# An antibody Fv against Sphingomonas acyl carrier protein: heavy- and light-chain substitutions and their predicted effects

The target was the acyl carrier protein of an unclassified Sphingomonas, shown here as a sequence that may be one domain of it. Proteins of this family carry growing acyl chains during fatty acid synthesis.

Target sequence: MIARQWLEESTVSILGCDPAKVTDSAELERDLGADSLDFLEIFMTAEDHFKIEIADDELTSVKSFGQAVALIESKVAPE

The binder was an antibody Fv, a paired heavy and light variable domain.

Starting design: VH: EVQLVESGGGLVQPGGSLRLSCAASGFSISRRYIHWVRQAPGKGLEWVASIFLWVDDISYADSVKGRFTISADTSKNTAYLQMNSLRAEDTAVYYCARGMFGHRGGGRLFFEYWGQGTLVTVSS VL: DIQMTQSPSSLSASVGDRVTITCRASQSIDNLLAWYQQKPGKAPKLLIYSASTLQSGVPSRFSGSRSGTDFTLTISSLQPEDFATYYCQQGYSAPPTFGQGTKVEIK

The two are predicted to dock like this:
Amino acid sequence: MIARQWLEESTVSILGCDPAKVTDSAELERDLGADSLDFLEIFMTAEDHFKIEIADDELTSVKSFGQAVALIESKVAPE
Amino acid sequence: EVQLVESGGGLVQPGGSLRLSCAASGFSISRRYIHWVRQAPGKGLEWVASIFLWVDDISYADSVKGRFTISADTSKNTAYLQMNSLRAEDTAVYYCARGMFGHRGGGRLFFEYWGQGTLVTVSS
Amino acid sequence: DIQMTQSPSSLSASVGDRVTITCRASQSIDNLLAWYQQKPGKAPKLLIYSASTLQSGVPSRFSGSRSGTDFTLTISSLQPEDFATYYCQQGYSAPPTFGQGTKVEIK
């Protein structure tokens, strides 16, 4: 299972946005239309799914989808 | 596991003040609505106040507006209820409760987890 | 404020009985109603939210239904641990408001 693919599907589902616009450089708020609660929902849903913890300051530093993927992958991949 | 632990209740004279604490564990209080709900002895339940730090949303029941202040300290993962100008009718067990998450389908006004409660008695 | 009227105020029943508690809202609240169980000296416990959705960990003998502004909590086969006071609560608009409660006693 690829974290990127899951996160893309989750983001599209939560935001109701065009999947084609979910690129690494797309900003969740500016480009995909997420408000503060959408942002929180995306990451809390990912925490539950991947069984990871994301600190508030890590979460608030994320702006783009690519940054979101990188953050989640950094929590899931380590041995 | 999610836990909420209230403290700070006690006996106070009318016109007095108390501050209640709600210590949370198992989640960050910045990521959920935290509510205060009270129950007078032998009576039903009454919502008092809510805070959700993520969006700076604070609200109060009309019965306590101007007298009570809800706040939170994320570094201690604790919410507070400052109660001033206390009246006999404020006598109750005060519960803190966590709201359900779900902004698009509602849910912030349902109380998913509750603490054990702390008793406030306002009497001469 | 939205007023919630519960009935009956109390009832007595035997283990194994089907128990029904009703709650009426003073105006439309869609399906935004919760049911809580409270035992003496304890905090309330959420049983059902959104009229009919069972909270995780709650036994399947509990169910909820809606007809307009009338809501029903049903316990299909009462168990000894189910005697308690039950409250309905609307979550449609602030202030959230509760019914007066229904005390379920075992005969």

Residues were numbered sequentially along each chain. All structures and binding outcomes described here were computed from predicted interfaces; none has been measured.

In its predicted pose, the starting design met the target mainly through its heavy chain. The site was a helical surface with a greasy strip (target Leu37, Leu40, Met44 and Leu59) bordered by acidic residues (target Asp38, Glu41, Glu47, Asp48 and Asp56). Heavy Phe52, Trp54, Val55 and Phe101 covered the strip. Heavy Arg31 lay against target Leu40 and Met44 and formed salt bridges with target Glu47 and Asp56, while heavy Arg104 paired with target Asp38. This design was the first reference, and each mutant was compared with the reference of the moment.

## 1. Heavy Ser28, Arg32 and Arg104

In our computational screen, the mutant with tyrosine in place of heavy Ser28, lysine in place of heavy Arg32 and isoleucine in place of heavy Arg104 was predicted to weaken binding. The reference was retained. Previously, Ser28 and Arg32 had only marginal contact with target Asp56 and Met44, whereas Arg104 held a salt bridge with target Asp38. The mutant's pose was too uncertain to read new contacts. Isoleucine has no charge to offer an aspartate, which may have contributed, but the three substitutions were not separated.

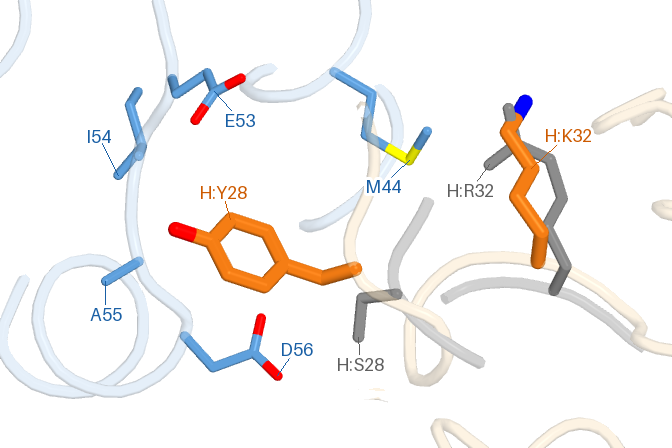
Tyrosine in place of heavy Ser28 and lysine in place of heavy Arg32, near target Met44, Glu53, Ile54, Ala55 and Asp56 (old side chains gray, new ones orange, target residues blue). These views use one predicted model apiece and draw its polar contacts as dashes; only those that persist from model to model count as bonds in the text.

## 2. Heavy Arg31 and His103

The entry for lysine in place of heavy Arg31 with tyrosine in place of heavy His103 read: predicted equivalent binder. The reference stayed. Lys31 kept the salt bridge with target Asp56 but lost the one with target Glu47. Tyr103 gained a backbone hydrogen bond to target Glu41, where histidine had made only slight contact. Elsewhere, heavy Arg32 now paired with target Glu47 and Asp48, while heavy Trp54 gave up contacts with target Ser36 and Leu59. These gains and losses may have offset one another.

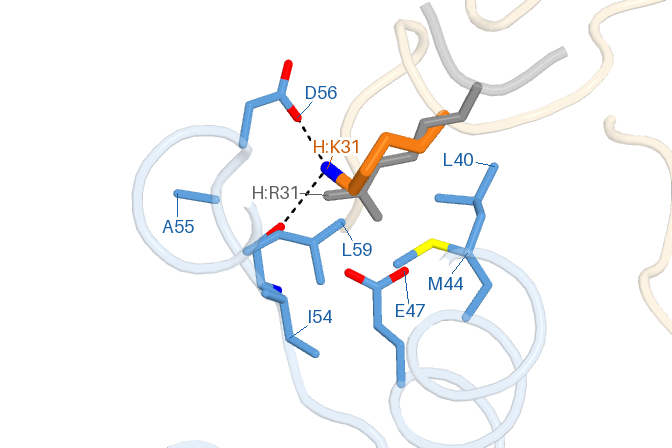
Lysine in place of heavy Arg31, with target Leu40, Met44, Glu47, Ile54, Ala55, Asp56 and Leu59.

## 3. Heavy Phe52, His103 and Arg104

On this prediction, leucine in place of heavy Phe52 together with glycine in place of both heavy His103 and heavy Arg104 would make binding far stronger. This mutant became the reference. Leu52 still covered target Leu40 but no longer reached Leu37, and neither glycine held a steady target contact, so the salt bridge with target Asp38 was gone. Heavy Arg32 gained contact with target Met44 and salt bridges with target Glu47 and Asp48. The same Arg32 gains had appeared in the previous mutant without a predicted benefit, so they do not explain the result alone. Less side-chain bulk may have allowed a better fit, but credit cannot be divided among the three.

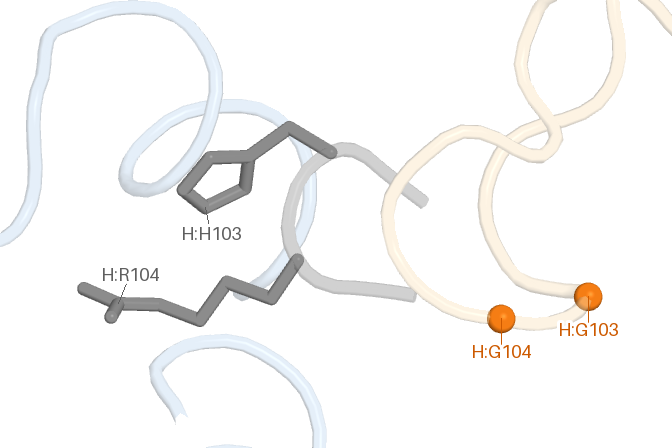
Glycine in place of heavy Arg104 and heavy His103, with the old binder laid onto the new pose and no target residue close enough to be drawn.

## 4. Light Pro96

Tyrosine in place of light Pro96 rendered the binder less potent, by prediction, at binding the target. The reference was unchanged. Neither proline nor tyrosine had a steady target contact. The one recorded change, heavy Glu112 no longer sitting near the like-charged target Asp48, would if anything be expected to help. The contacts therefore leave this result unexplained.

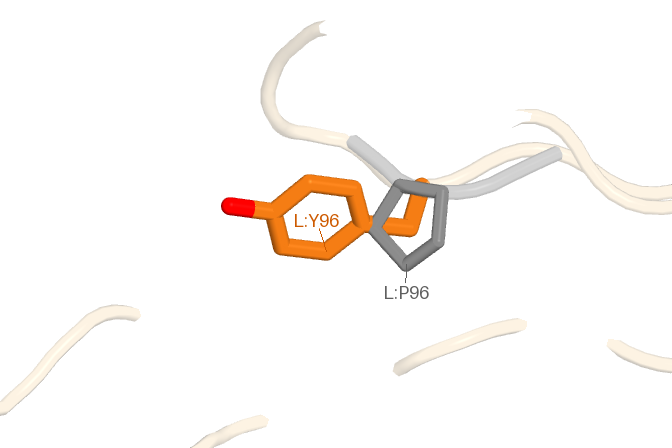
Tyrosine in place of light Pro96, with no target residue close enough to be drawn.

## 5. Heavy Arg32 and Phe101

In our computational screen, histidine in place of heavy Arg32 with tyrosine in place of heavy Phe101 was predicted to weaken binding, and the reference was kept. Arg32 had formed salt bridges with target Glu47 and Asp48; His32 merely brushed target Met44. Phe101 had covered target Leu40, Glu41 and Met44, but Tyr101 kept only Met44. The salt bridge between heavy Arg98 and target Asp48 also disappeared. Reduced positive charge facing the acidic residues is a plausible cause, though the pair was not separated.

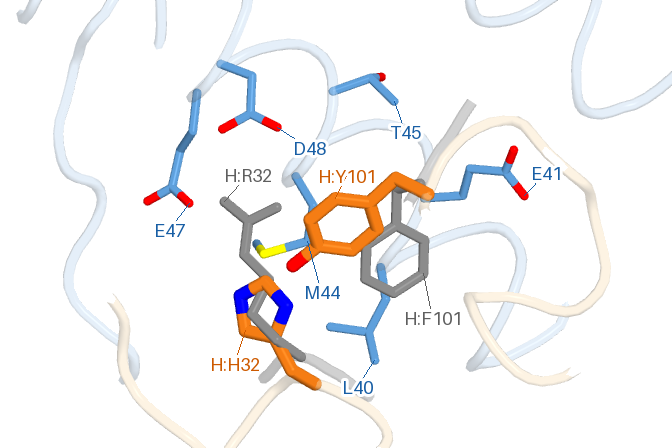
Tyrosine in place of heavy Phe101 and histidine in place of heavy Arg32, near target Leu40, Glu41, Met44, Thr45, Glu47 and Asp48.

## 6. Heavy Arg98

The entry for asparagine in place of heavy Arg98 read: binder predicted to be severely impaired. The reference stood. Arg98 had paired with target Asp48, whereas Asn98 had no steady contact. The salt bridge between heavy Arg32 and target Glu47 was lost as well. Asparagine is polar but uncharged, so it could not replace the arginine's attraction to an aspartate. This was a single substitution, so the predicted loss traces to position 98.

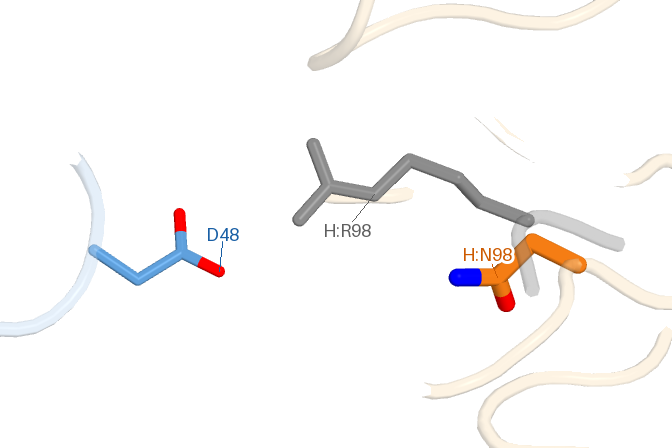
Asparagine in place of heavy Arg98, with target Asp48.

## 7. Heavy Arg31, Leu52 and Gly105

On this prediction, tyrosine in place of heavy Arg31, threonine in place of heavy Leu52 and phenylalanine in place of heavy Gly105 would together make binding far weaker. The reference was not replaced. Arg31 had bridged target Glu47 and Asp56 while lying over Leu40 and Met44; Leu52 had also covered Leu40; Gly105 had no steady contact. No trustworthy placement emerged for the new side chains. Losing the arginine's charge may have mattered, but the mutant does not show which substitution was responsible.

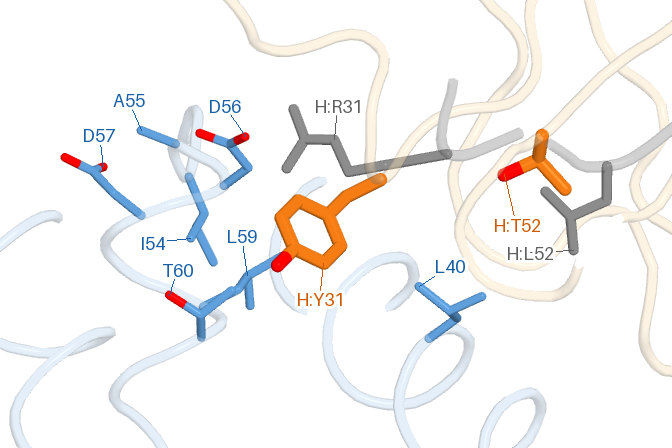
Tyrosine in place of heavy Arg31 and threonine in place of heavy Leu52, near target Leu40, Ile54, Ala55, Asp56, Asp57, Leu59 and Thr60.

## 8. Heavy Arg31, Leu52 and Phe101

Isoleucine in place of heavy Arg31, threonine in place of heavy Leu52 and leucine in place of heavy Phe101 rendered the binder far less potent, by prediction, at binding the target. The reference was retained. All three original residues had touched target Leu40, and Arg31 and Phe101 had also shared Met44. The modelled pose was again unreliable. Thr52 is smaller and more polar than leucine, which may suit a greasy surface poorly, but its share of the loss is unknown.

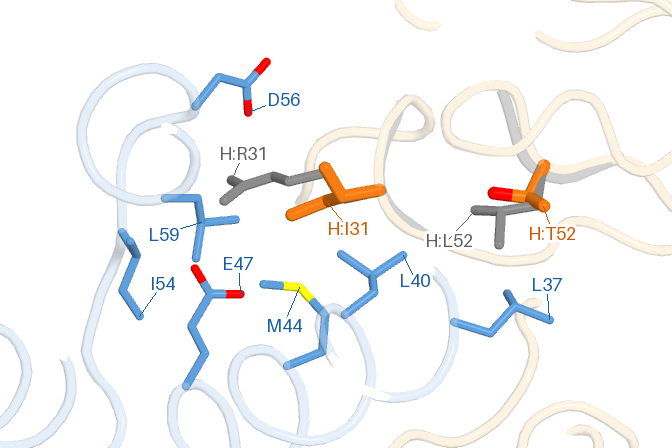
Isoleucine in place of heavy Arg31 and threonine in place of heavy Leu52, laid onto the earlier design's pose, near target Leu37, Leu40, Met44, Glu47, Ile54, Asp56 and Leu59.

## 9. Heavy Arg31

In our computational screen, lysine in place of heavy Arg31 was predicted to strengthen binding, and this mutant became the reference. Lys31 kept its contact with target Leu40 and Met44, its hydrogen bond to the backbone of target Ile54 and its salt bridge with target Asp56. Only the salt bridge with target Glu47 was lost. Heavy Arg32 already paired with Glu47 in this background, so that loss may have cost little.

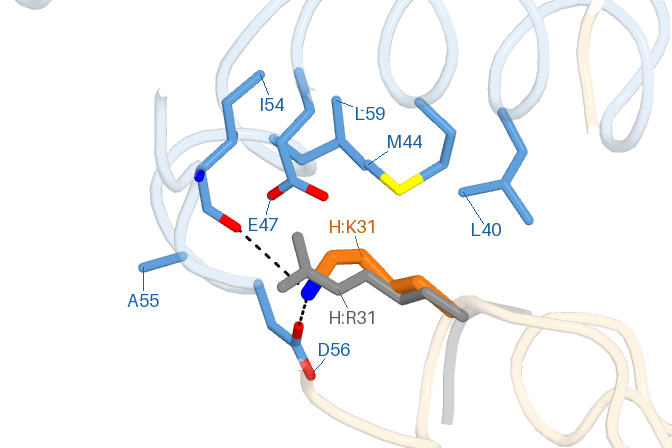
Lysine in place of heavy Arg31, near target Leu40, Met44, Glu47, Ile54, Ala55, Asp56 and Leu59.

## 10. Heavy Arg32 and Trp54

The entry for methionine in place of heavy Arg32 with asparagine in place of heavy Trp54 read: binder predicted to be severely impaired. The reference did not change. Arg32 had paired with target Glu47 and Asp48, and Trp54 had spread over target Leu40, Asp56, Leu59 and Thr60. The mutant's contacts could not be assigned with confidence. It gave up a positive charge beside acids and a broad aromatic surface beside leucines, either of which could plausibly account for the loss.

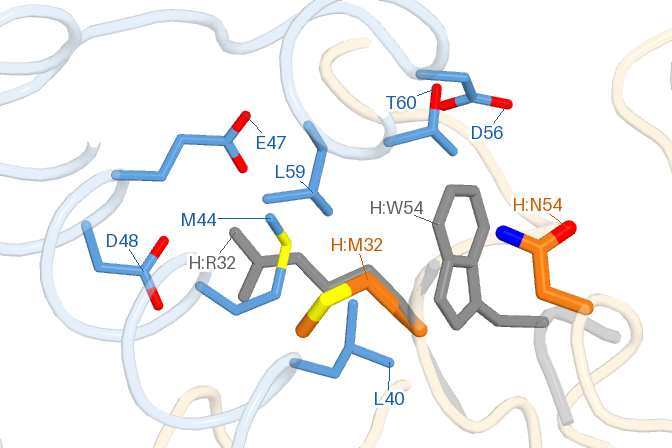
Asparagine in place of heavy Trp54 and methionine in place of heavy Arg32, laid onto the earlier design's pose, near target Leu40, Met44, Glu47, Asp48, Asp56, Leu59 and Thr60.

## 11. Heavy Arg108

On this prediction, lysine in place of heavy Arg108 would make binding no different, and the reference was kept. Arg108 had no steady target contact, and Lys108 made only a glancing one with target Leu37. The substitution preserved the positive charge, which may be why little changed.

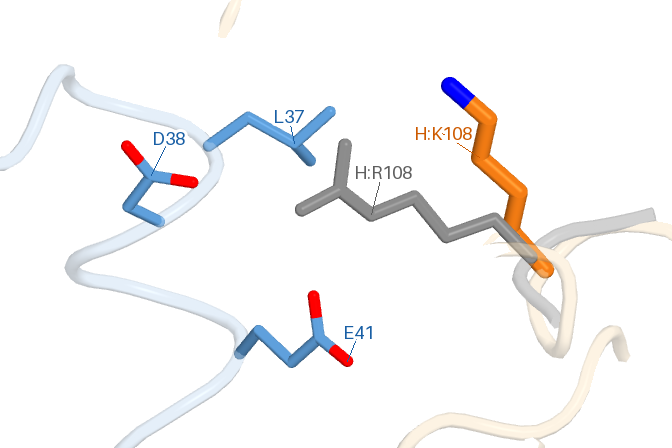
Lysine in place of heavy Arg108, near target Leu37, Asp38 and Glu41.

## 12. Heavy Lys31, Leu52 and Phe101

Arginine in place of heavy Lys31, with glycine in place of both heavy Leu52 and heavy Phe101, rendered the binder far less potent, by prediction, at binding the target. The reference stayed. Leu52 and Phe101 had both covered target Leu40, and Phe101 had extended to Glu41 and Met44. The new pose was not dependable. Glycine has no side chain with which to cover these residues, a likely contributor, although the substitutions were tested only together.

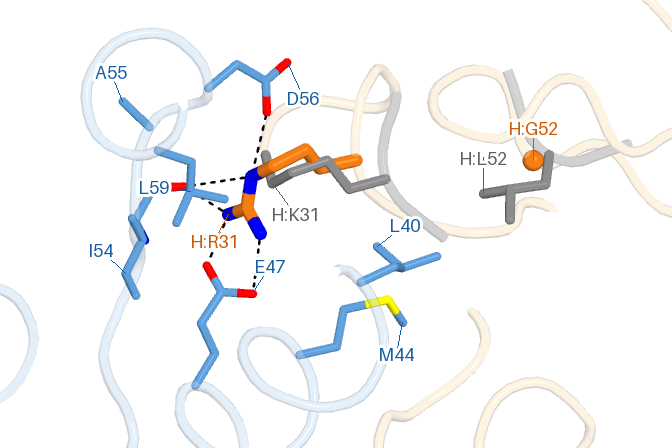
Arginine in place of heavy Lys31 and glycine in place of heavy Leu52, near target Leu40, Met44, Glu47, Ile54, Ala55, Asp56 and Leu59.

## 13. Heavy Val55, Phe101 and Gly102

In our computational screen, proline in place of heavy Val55, leucine in place of heavy Phe101 and leucine in place of heavy Gly102 were together predicted to weaken binding greatly. The reference was retained. Val55 had rested against target Ser36 and Leu37, Phe101 had covered Leu40, Glu41 and Met44, and Gly102 had made a backbone hydrogen bond to Glu41. None of the replacements could be placed reliably. Added bulk at position 102 may have disturbed the loop, but the blame cannot be apportioned.

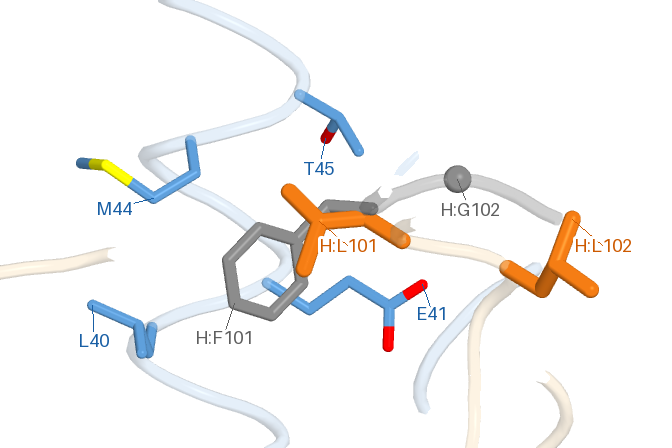
Leucine in place of heavy Phe101 and heavy Gly102, near target Leu40, Glu41, Met44 and Thr45.

## 14. Heavy Lys31 and light Ser93

The entry for leucine in place of heavy Lys31 with threonine in place of light Ser93 read: predicted improved binder. This mutant became the reference. Leu31 gave up the salt bridge with target Asp56 and the hydrogen bond to the Ile54 backbone, but lay against target Leu40, Met44, Asp56 and Leu59. Heavy Ser28 and Arg32 gained hydrogen bonds to the backbones of target Ile54 and Met44. Light position 93 had no steady contact before or after. Leucine's greasy side chain suits its leucine and methionine neighbors, a plausible reason, though the two substitutions were never separated.

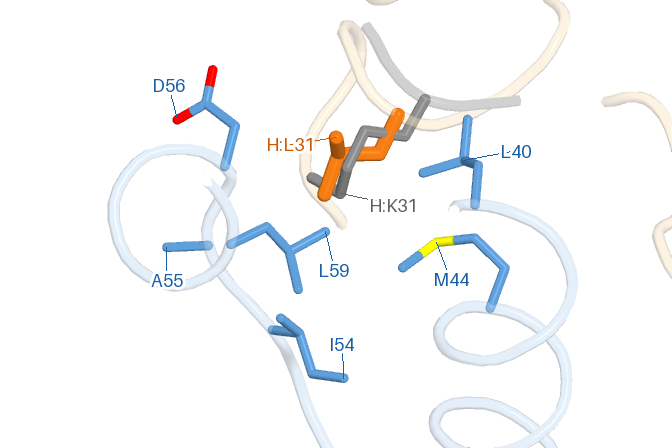
Leucine in place of heavy Lys31, near target Leu40, Met44, Ile54, Ala55, Asp56 and Leu59.

## 15. Heavy Gly102

On this prediction, alanine in place of heavy Gly102 would make binding no different, and the reference was unchanged. Gly102 had lightly touched target Glu41 and Thr45; Ala102 kept only the slight contact with Glu41. Heavy Gly103 and Gly104 gained backbone hydrogen bonds to Glu41, without a predicted benefit. Alanine adds little bulk, which may explain why it was tolerated.

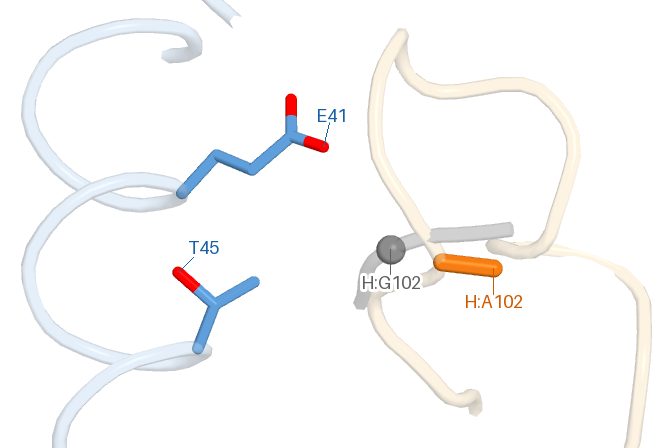
Alanine in place of heavy Gly102, near target Glu41 and Thr45.

## 16. Heavy Phe27

Serine in place of heavy Phe27 rendered the binder less potent, by prediction, at binding the target. The reference stood. Phe27 had made a backbone hydrogen bond to target Glu53; Ser27 only skimmed Glu47 and Glu53. Heavy Ser28 also lost its hydrogen bond to the backbone of target Ile54. The lost anchor at Glu53 is a plausible reason for the decline.

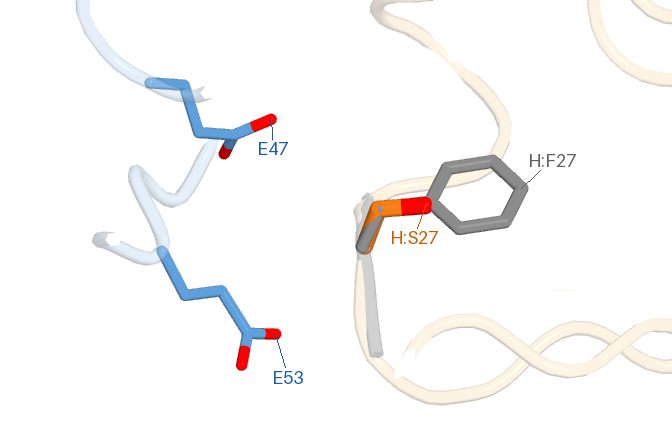
Serine in place of heavy Phe27, near target Glu47 and Glu53.

## 17. Heavy Ser30

In our computational screen, alanine in place of heavy Ser30 was predicted to leave binding unchanged, and the reference was kept. Ser30 had formed a hydrogen bond to target Asp56, while Ala30 simply rested against that residue. Heavy Trp54 gained target Phe39 but lost Asp56, and Ser28 again lost its hydrogen bond to the Ile54 backbone. Retained contact at Asp56 may have compensated for the lost hydrogen bond.

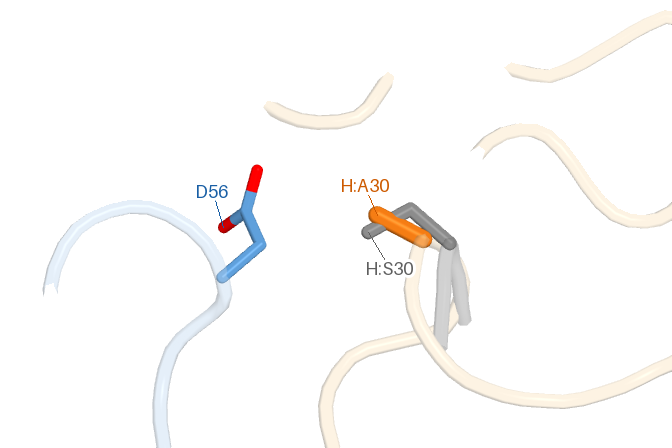
Alanine in place of heavy Ser30, near target Asp56.

## The best design and what this target wants

The best design overall was the mutant carrying leucine at heavy 31 and threonine at light 93, on top of leucine at heavy 52 and glycine at heavy 103 and 104. Its binding was predicted to be far stronger than that of the starting design.

Final design: VH: EVQLVESGGGLVQPGGSLRLSCAASGFSISLRYIHWVRQAPGKGLEWVASILLWVDDISYADSVKGRFTISADTSKNTAYLQMNSLRAEDTAVYYCARGMFGGGGGGRLFFEYWGQGTLVTVSS VL: DIQMTQSPSSLSASVGDRVTITCRASQSIDNLLAWYQQKPGKAPKLLIYSASTLQSGVPSRFSGSRSGTDFTLTISSLQPEDFATYYCQQGYTAPPTFGQGTKVEIK

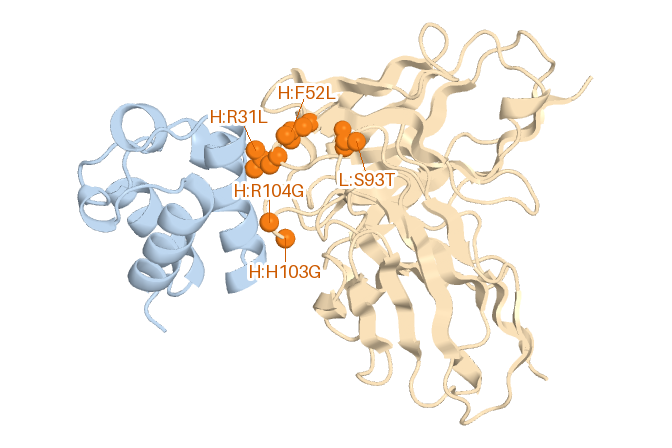
The whole final complex, with the target pale blue, the binder pale orange and the side chains that differ from the start shown as orange spheres.

The predictions favor a heavy chain that covers the target's greasy strip and places positive charge beside its acids. The clearest charge requirement was arginine at heavy 98, facing target Asp48, because asparagine there was costly on its own. Arginine at heavy 32, facing target Glu47 and Asp48, also appears valuable, but its lysine, histidine and methionine replacements were all tested alongside other substitutions. At heavy 108, arginine and lysine were predicted to serve equally well.

Over target Leu40, Met44 and Leu59, the predictions favor leucine at heavy 31 and 52, phenylalanine at 101 and tryptophan at 54. Lysine at 31 was better than arginine when tested alone, and the further step to leucine came with the light-chain change. Tyrosine and isoleucine at 31 appeared only in failing combinations, so neither is excluded. The same caution covers threonine and glycine at 52, every replacement at 101, asparagine at 54 and proline at 55, where valine touched target Ser36 and Leu37.

Phenylalanine at heavy 27 is favored over serine, while position 30 accepted serine or alanine. In the loop at heavy 102 to 104, small residues are favored: alanine matched glycine at 102, and the glycines at 103 and 104 arrived in a strongly improved combination. Proline at light 96 is best left alone, even without a contact to explain why. Above all, the predictions advise against removing positive charge near target Asp48, and they suggest caution about trimming the side chains that cover target Leu40.